Ranking minibinder variants against DHX58

The target is the RLR CTR domain of the human ATP-dependent RNA helicase DHX58.

Target sequence: QRENQRQQFPVEHVQLLCINCMVAVGHGSDLRKVEGTHHVNVNPNFSNYYNVSRDPVVINKVFKDWKPGGVISCRNCGEVWGLQMIYKSVKLPVLKVRSMLLETPQGRIQAKKWSRVPFSVPDFDFLQHCA

Starting binder: SSSLSLAERRRLRIDLMADELGARGERFFEEKKRLLAEAEASGSPERMRQAEERVMNLQDVVEDLMDDFMDEVAAEQQ

Structure prediction before any mutation:
Amino acid sequence: QRENQRQQFPVEHVQLLCINCMVAVGHGSDLRKVEGTHHVNVNPNFSNYYNVSRDPVVINKVFKDWKPGGVISCRNCGEVWGLQMIYKSVKLPVLKVRSMLLETPQGRIQAKKWSRVPFSVPDFDFLQHCA
Amino acid sequence: SSSLSLAERRRLRIDLMADELGARGERFFEEKKRLLAEAEASGSPERMRQAEERVMNLQDVVEDLMDDFMDEVAAEQQ
């Protein structure tokens, strides 16, 4: 059995709060990794909790298969959470972990990196998402 | 001295960060596949743990660049 220095929780036990105003905005079970590096919230109702800047960001090429959209920010307090990115024609909110306060069974955690959170984020399945 | 305005320099920086993010992300994806496949083939739980830690370290680099990129883009929008 592999030994882990940090405890792991099921994503179902994680709540996402805005780091600035602490309003509950999402659920850990809605998180996905795209290509292992981008963390998105795939719940269609998540868009109720943020605003997207009206003008898309003009950027050449960002990441394989991604195109940038607008900046997303907390609807309650304006805290910037990340970017709306376009992956194969699907708009996905990409989140900075530092913009989220993670409520877990053992307390609220402010993480610096998604790779270091005490839970496993499943990979994004484009076909399943669009089915 | 530069002939570019401050706004032009910011856009160039964002474009360069985007190019680097694309390159590092692509390398990370391929290296992750290789490291995990080699560790799985070994059958060693210790080698799997070591491979997972290396993957996390590579991911950390890409995540830092991604966060910096998003911060720079957000600052330009303000």

All structures and binding outcomes here are computed predictions, not measurements.

Problem 1. The starting binder is the first parent sequence. What does F29->L, in its first helix, do?

Solution. Predicted affinity rises. Binder F29 only grazes target loop residue E35, whereas leucine rests against it, perhaps because the smaller side chain fits more easily. The edit joins the parent sequence.

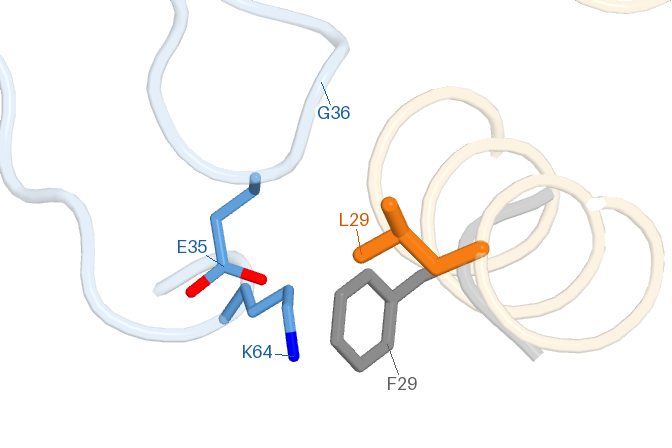
Binder edit F29->L near target E35, G36 and K64, with the old side chain gray, the new one orange and target residues blue. The close-ups each come from a single predicted structure, whose polar contacts are dashed; the text counts only contacts that most of the models share.

Problem 2. How does the binder fare with D15->Q in helix 1 and D60->Y and F69->L in helix 2?

Solution. It ranks worse, so the parent sequence stays. Binder Q15 still hydrogen-bonds to target N60, but Y60 gives up aspartate's hydrogen bond to target S115 and salt bridge to R116. Binder L69 loses target I59, and the pose shifts. Either loss could contribute.

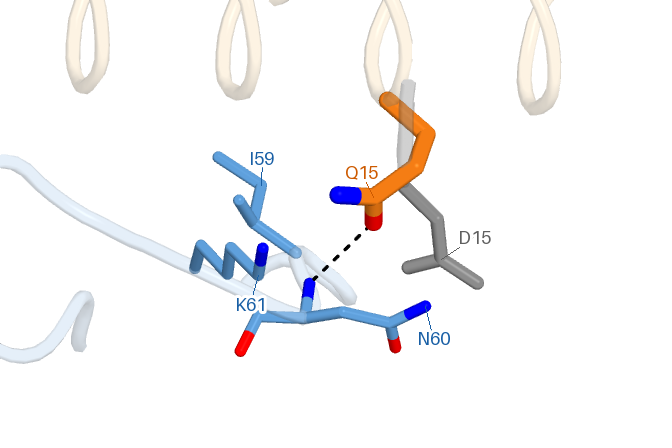
Binder edit D15->Q with target I59, N60 and K61.

Problem 3. What follows from G22->V in helix 1 with E53->T and D60->Q in helix 2?

Solution. A predicted loss, and the edits are dropped. Binder V22 gains contact with target F63, but positions 53 and 60 both lose salt bridges to target R116. Removing negative charge beside that arginine may outweigh the added packing.

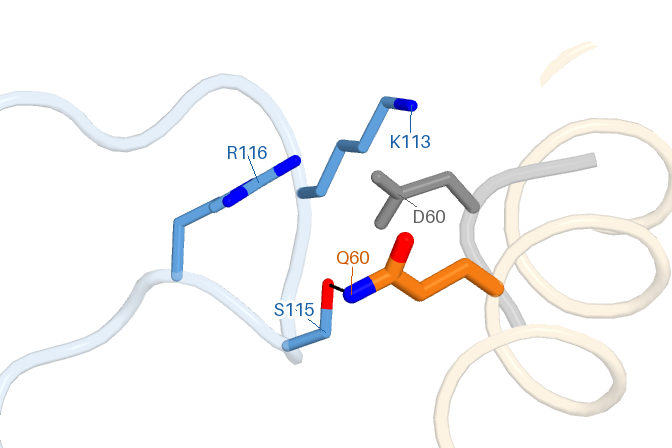
Binder edit D60->Q with target K113, S115 and R116.

Problem 4. What happens when helix 2 takes M56->E, E63->M and M70->F?

Solution. The modelled interface deteriorates, and none is kept. Binder E56 forms salt bridges with target R2 and R116, but M63 cannot make glutamate's hydrogen bonds to the backbone of target W114 and S115. Binder F70 keeps methionine's neighbours, target G82, L83, V94 and K96, although a rigid ring may suit them less.

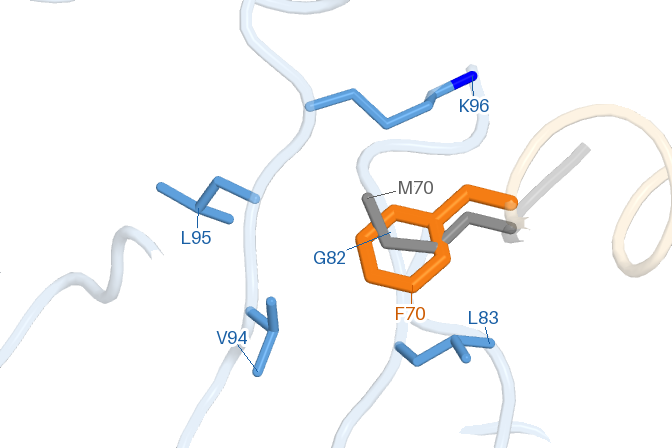
Binder edit M70->F with target G82, L83, V94 and K96.

Problem 5. How does F28->S in helix 1 rank when joined by N57->Q and D60->Q in helix 2?

Solution. It ranks worse and is set aside. Binder F28 covers target G36 and T37, while the small serine hardly reaches G36. Binder Q57 loses a hydrogen bond to target R116, and Q60 offers that arginine a hydrogen bond in place of a salt bridge. Both packing and charge may matter.

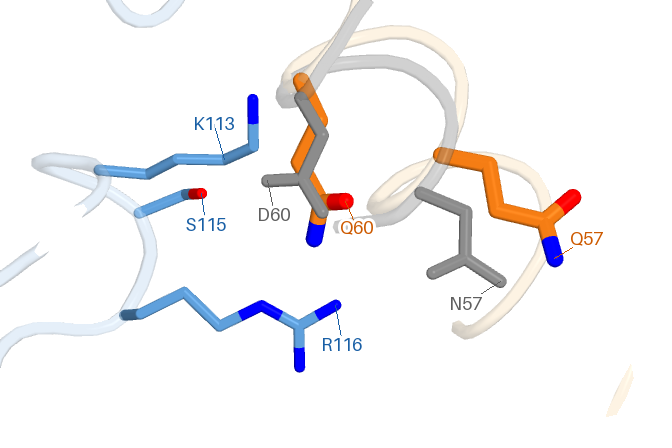
Binder edits D60->Q and N57->Q with target K113, S115 and R116.

Problem 6. What does R11->M in helix 1 do alone?

Solution. Predicted affinity holds about level, and the parent sequence keeps R11. The arginine hydrogen-bonds to the backbone of target V58, whereas methionine leans on target V57. Nonpolar contact along this loop may offset the lost polar bonds.

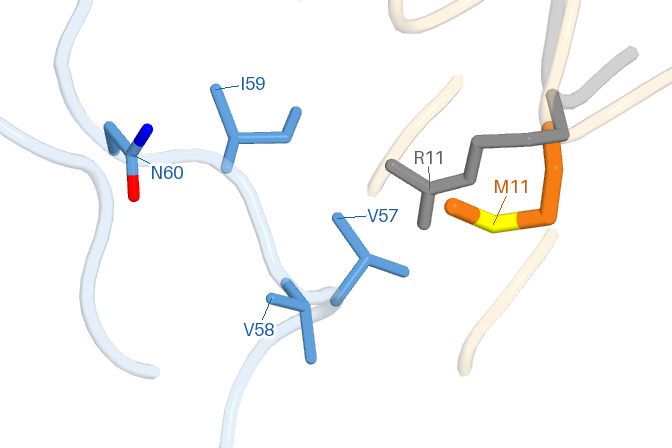
Binder edit R11->M with target V57, V58, I59 and N60.

Problem 7. What comes of lengthening a helix 1 acid with D19->E?

Solution. The ranking is essentially unchanged, so D19 stays. Its salt bridge to target K61 disappears, and glutamate finds no lasting partner. The bridge may be dispensable, or balanced by new contacts from binder I14 and A18 to target I59.

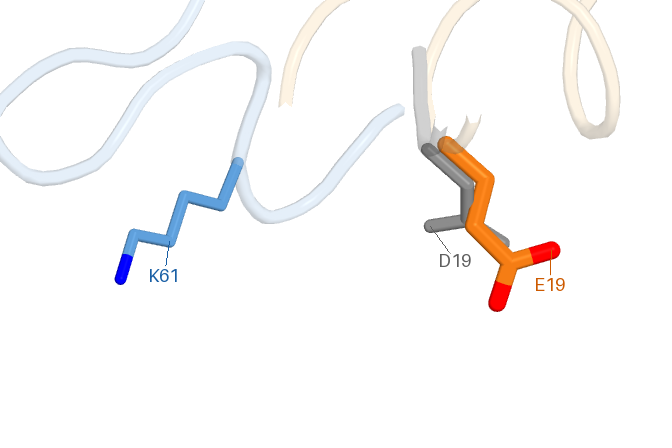
Binder edit D19->E with target K61.

Problem 8. How does K32->Y in helix 1 affect the design?

Solution. There is no clear predicted gain or loss, and the edit is not kept. Binder K32 sits near the likewise positive target K33. Tyrosine removes that pairing but makes no stable contact, suggesting that the repulsion costs little.

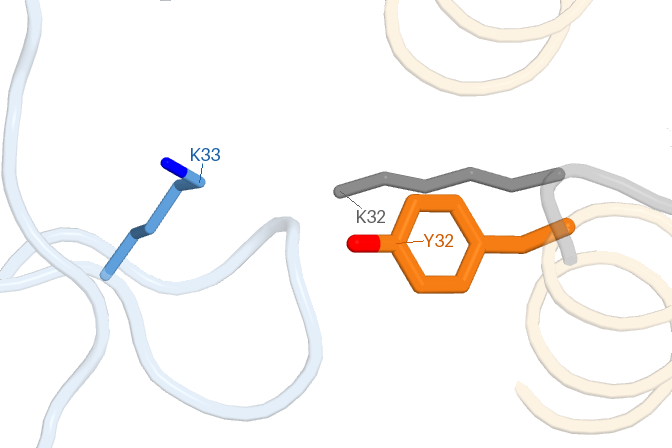
Binder edit K32->Y with target K33.

Problem 9. What results from A37->E in helix 1 with M56->E and M70->F in helix 2?

Solution. Predicted affinity falls, and the parent sequence stands. Binder position 37 has no lasting target contact either way. Binder E56 pairs with target R6 and R116, and F70 adds target M85, while binder R11 and D15 lose hydrogen bonds. This round shares M56->E and M70->F with round 4, which casts suspicion on them without separating their effects.

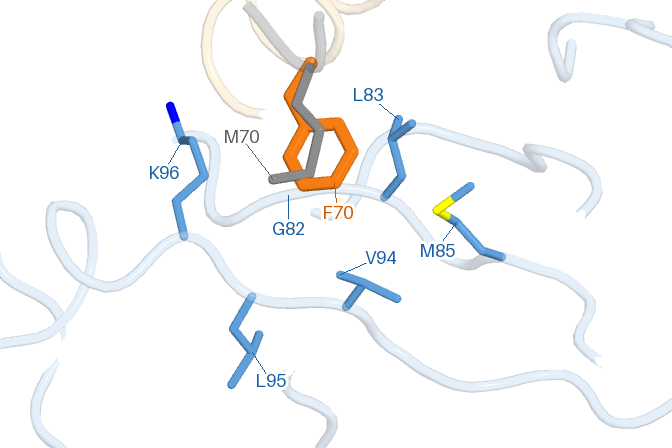
Binder edit M70->F with target L83, M85, V94 and K96.

Problem 10. What do V62->Y, D64->K and M66->L do together in helix 2?

Solution. The modelled interface improves, and all three enter the parent sequence. Binder V62 contacts target strand residue T37, while the larger tyrosine also reaches H38. Binder L66 keeps methionine's contact with target H38, and binder F69 and M70 gain packing nearby. Closer coverage of these strands may outweigh the salt bridge to target K113 that D64->K removes.

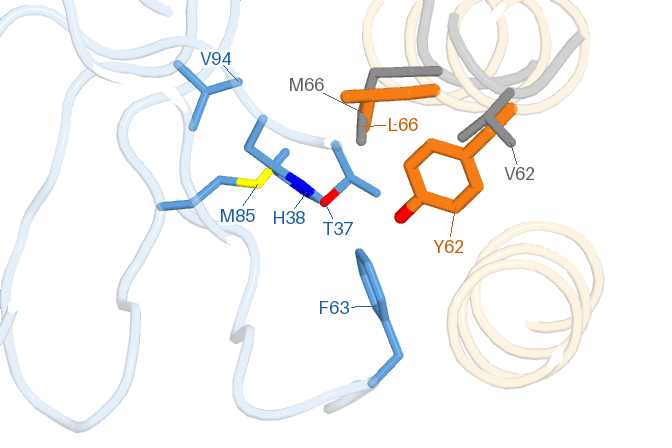
Binder edits M66->L and V62->Y with target T37, H38, F63, M85 and V94.

Problem 11. Where does R11->M in helix 1, with E63->S and L66->M in helix 2, leave the design?

Solution. It ranks far worse, and the edits are discarded. Binder M11 trades a hydrogen bond to the backbone of target V58 for contact with I59. Binder S63 loses glutamate's hold on target K113 and W114, while M66 keeps target H38 and adds F63. R11->M alone is neutral in round 6, so the other edits, or the combination, seem likelier causes.

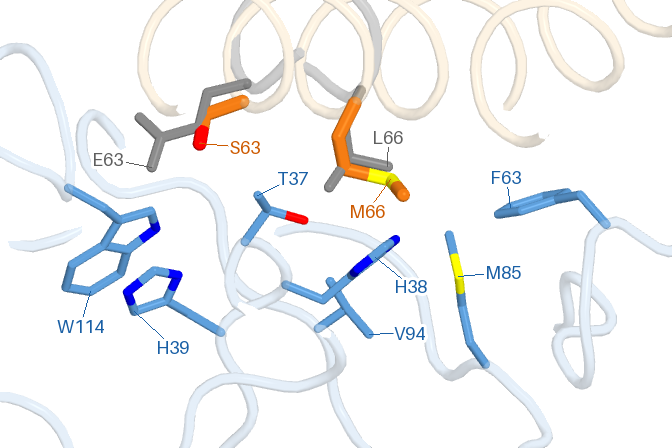
Binder edits L66->M and E63->S with target T37, H38, F63 and W114.

Problem 12. What is the effect of L21->G in helix 1 with F69->M and M70->L in helix 2?

Solution. A large predicted loss, so none carries forward. In the parent sequence, L21 meets target F63, while binder F69 and M70 cover a largely hydrophobic patch including target L83, M85 and V94. The variant cannot be placed reliably, so its contacts are unknown. Disrupted packing is plausible, and glycine may also loosen the helix.

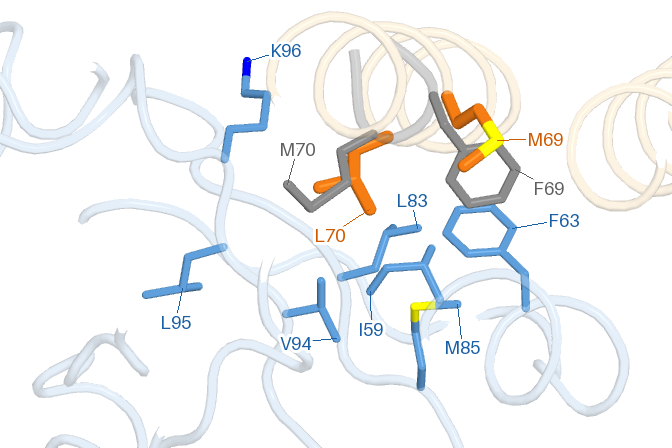
Binder edits M70->L and F69->M with target F63, L83, M85 and V94.

Problem 13. What does M56->E in helix 2 do by itself?

Solution. It ranks about the same, and M56 stays. Glutamate keeps contact with target S115 and replaces packing against R116 with a salt bridge, but binder D60 loses its own bridge there, perhaps an even trade. Although the parent sequence has changed, this points toward M70->F as the likelier shared liability in rounds 4 and 9.

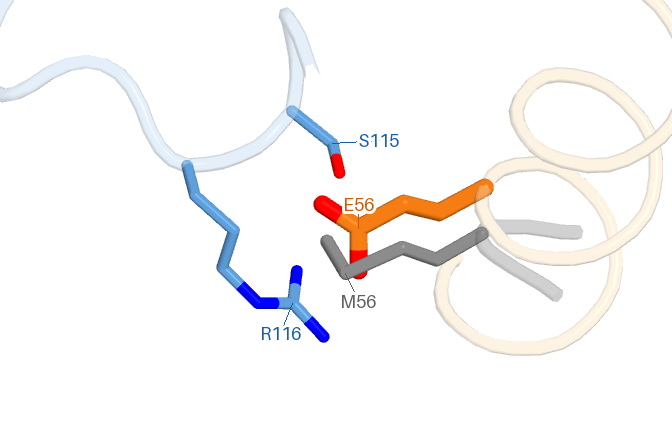
Binder edit M56->E with target S115 and R116.

Problem 14. How does the design respond to G22->E in helix 1?

Solution. Predicted affinity falls, and glycine is retained. Binder G22 only brushes target F63 and K64. Glutamate settles against F63, while binder F69 loses target L83 and binder A74 loses target V80. A side chain here may nudge the binder out of position, which would also fit the valine of round 3.

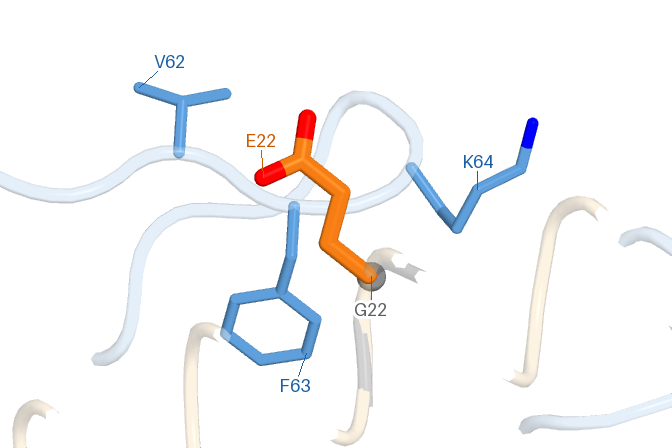
Binder edit G22->E with target V62, F63 and K64.

Problem 15. What happens with G25->H in helix 1 and E63->S and D67->E in helix 2?

Solution. A predicted gain, and all three join the parent sequence. Where glycine has no partner, binder H25 hydrogen-bonds to target E35 and T37. Binder E67 keeps aspartate's contact with target K96 and, being longer, reaches the backbone of V97 with a hydrogen bond. Binder S63 again lets go of target K113 and W114. Given round 11, the serine may be a cost that its companions cover.

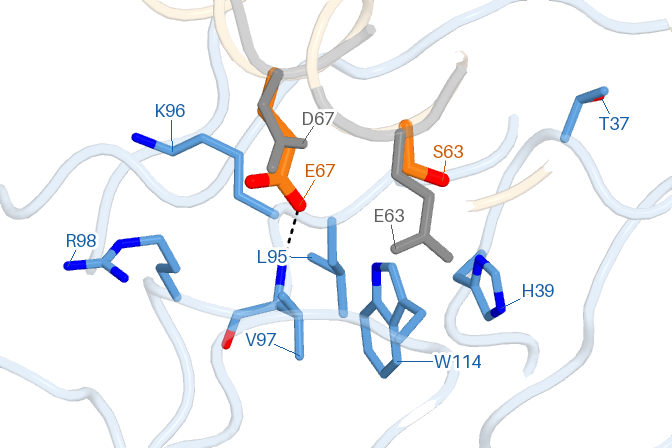
Binder edits D67->E and E63->S with target T37, K96, V97 and W114.

Problem 16. What does I14->D in helix 1 bring?

Solution. The modelled interface deteriorates, so I14 remains. Isoleucine lightly touches target I59, and aspartate has no steady partner. So small a change in contact explains little, though a charge may sit poorly beside this nonpolar residue, and aspartate is a weak helix former.

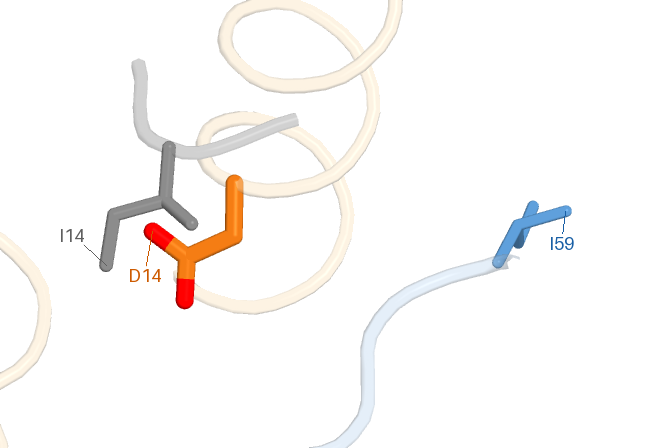
Binder edit I14->D with target I59.

The best design overall comes from round 15 and carries F29->L, V62->Y, D64->K, M66->L, G25->H, E63->S and D67->E. It ranks far better than the start, and its interface is predicted with confidence.

Final binder: SSSLSLAERRRLRIDLMADELGARHERFLEEKKRLLAEAEASGSPERMRQAEERVMNLQDVYSKLLEDFMDEVAAEQQ

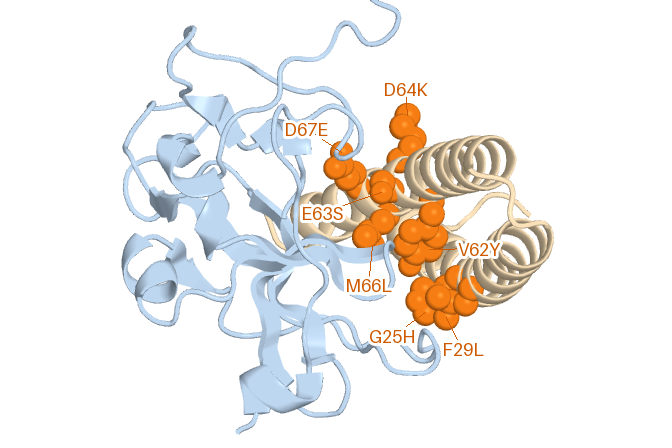
The whole final complex, with the target pale blue, the binder pale orange and side chains that differ from the start as orange spheres.

The predictions favor a hydrophobic face on helix 2. Binder F69 lies against target I59, F63, P68 and L83, and the flexible binder M70 against target G82, L83, V94 and K96. Aromatic and aliphatic side chains extend the coverage: binder F28 on target G36 and T37, binder Y62 and L66 on target H38, and binder L21 on target F63.

Around this core, they favor polar side chains that reach a partner: binder H25 for target E35 and T37, binder E67 for the backbone of target V97, and binder D60 for target S115. These preferences come from grouped edits, so individual credit is uncertain. Charge pairing alone is a poor guide, since single edits at binder positions 19, 32 and 56 hardly move the ranking.

In the binder, the predictions argue most directly against glutamate at 22 and aspartate at 14. More tentatively, they discourage shrinking L21, F28 or F69, replacing M70, and removing the acid at 60.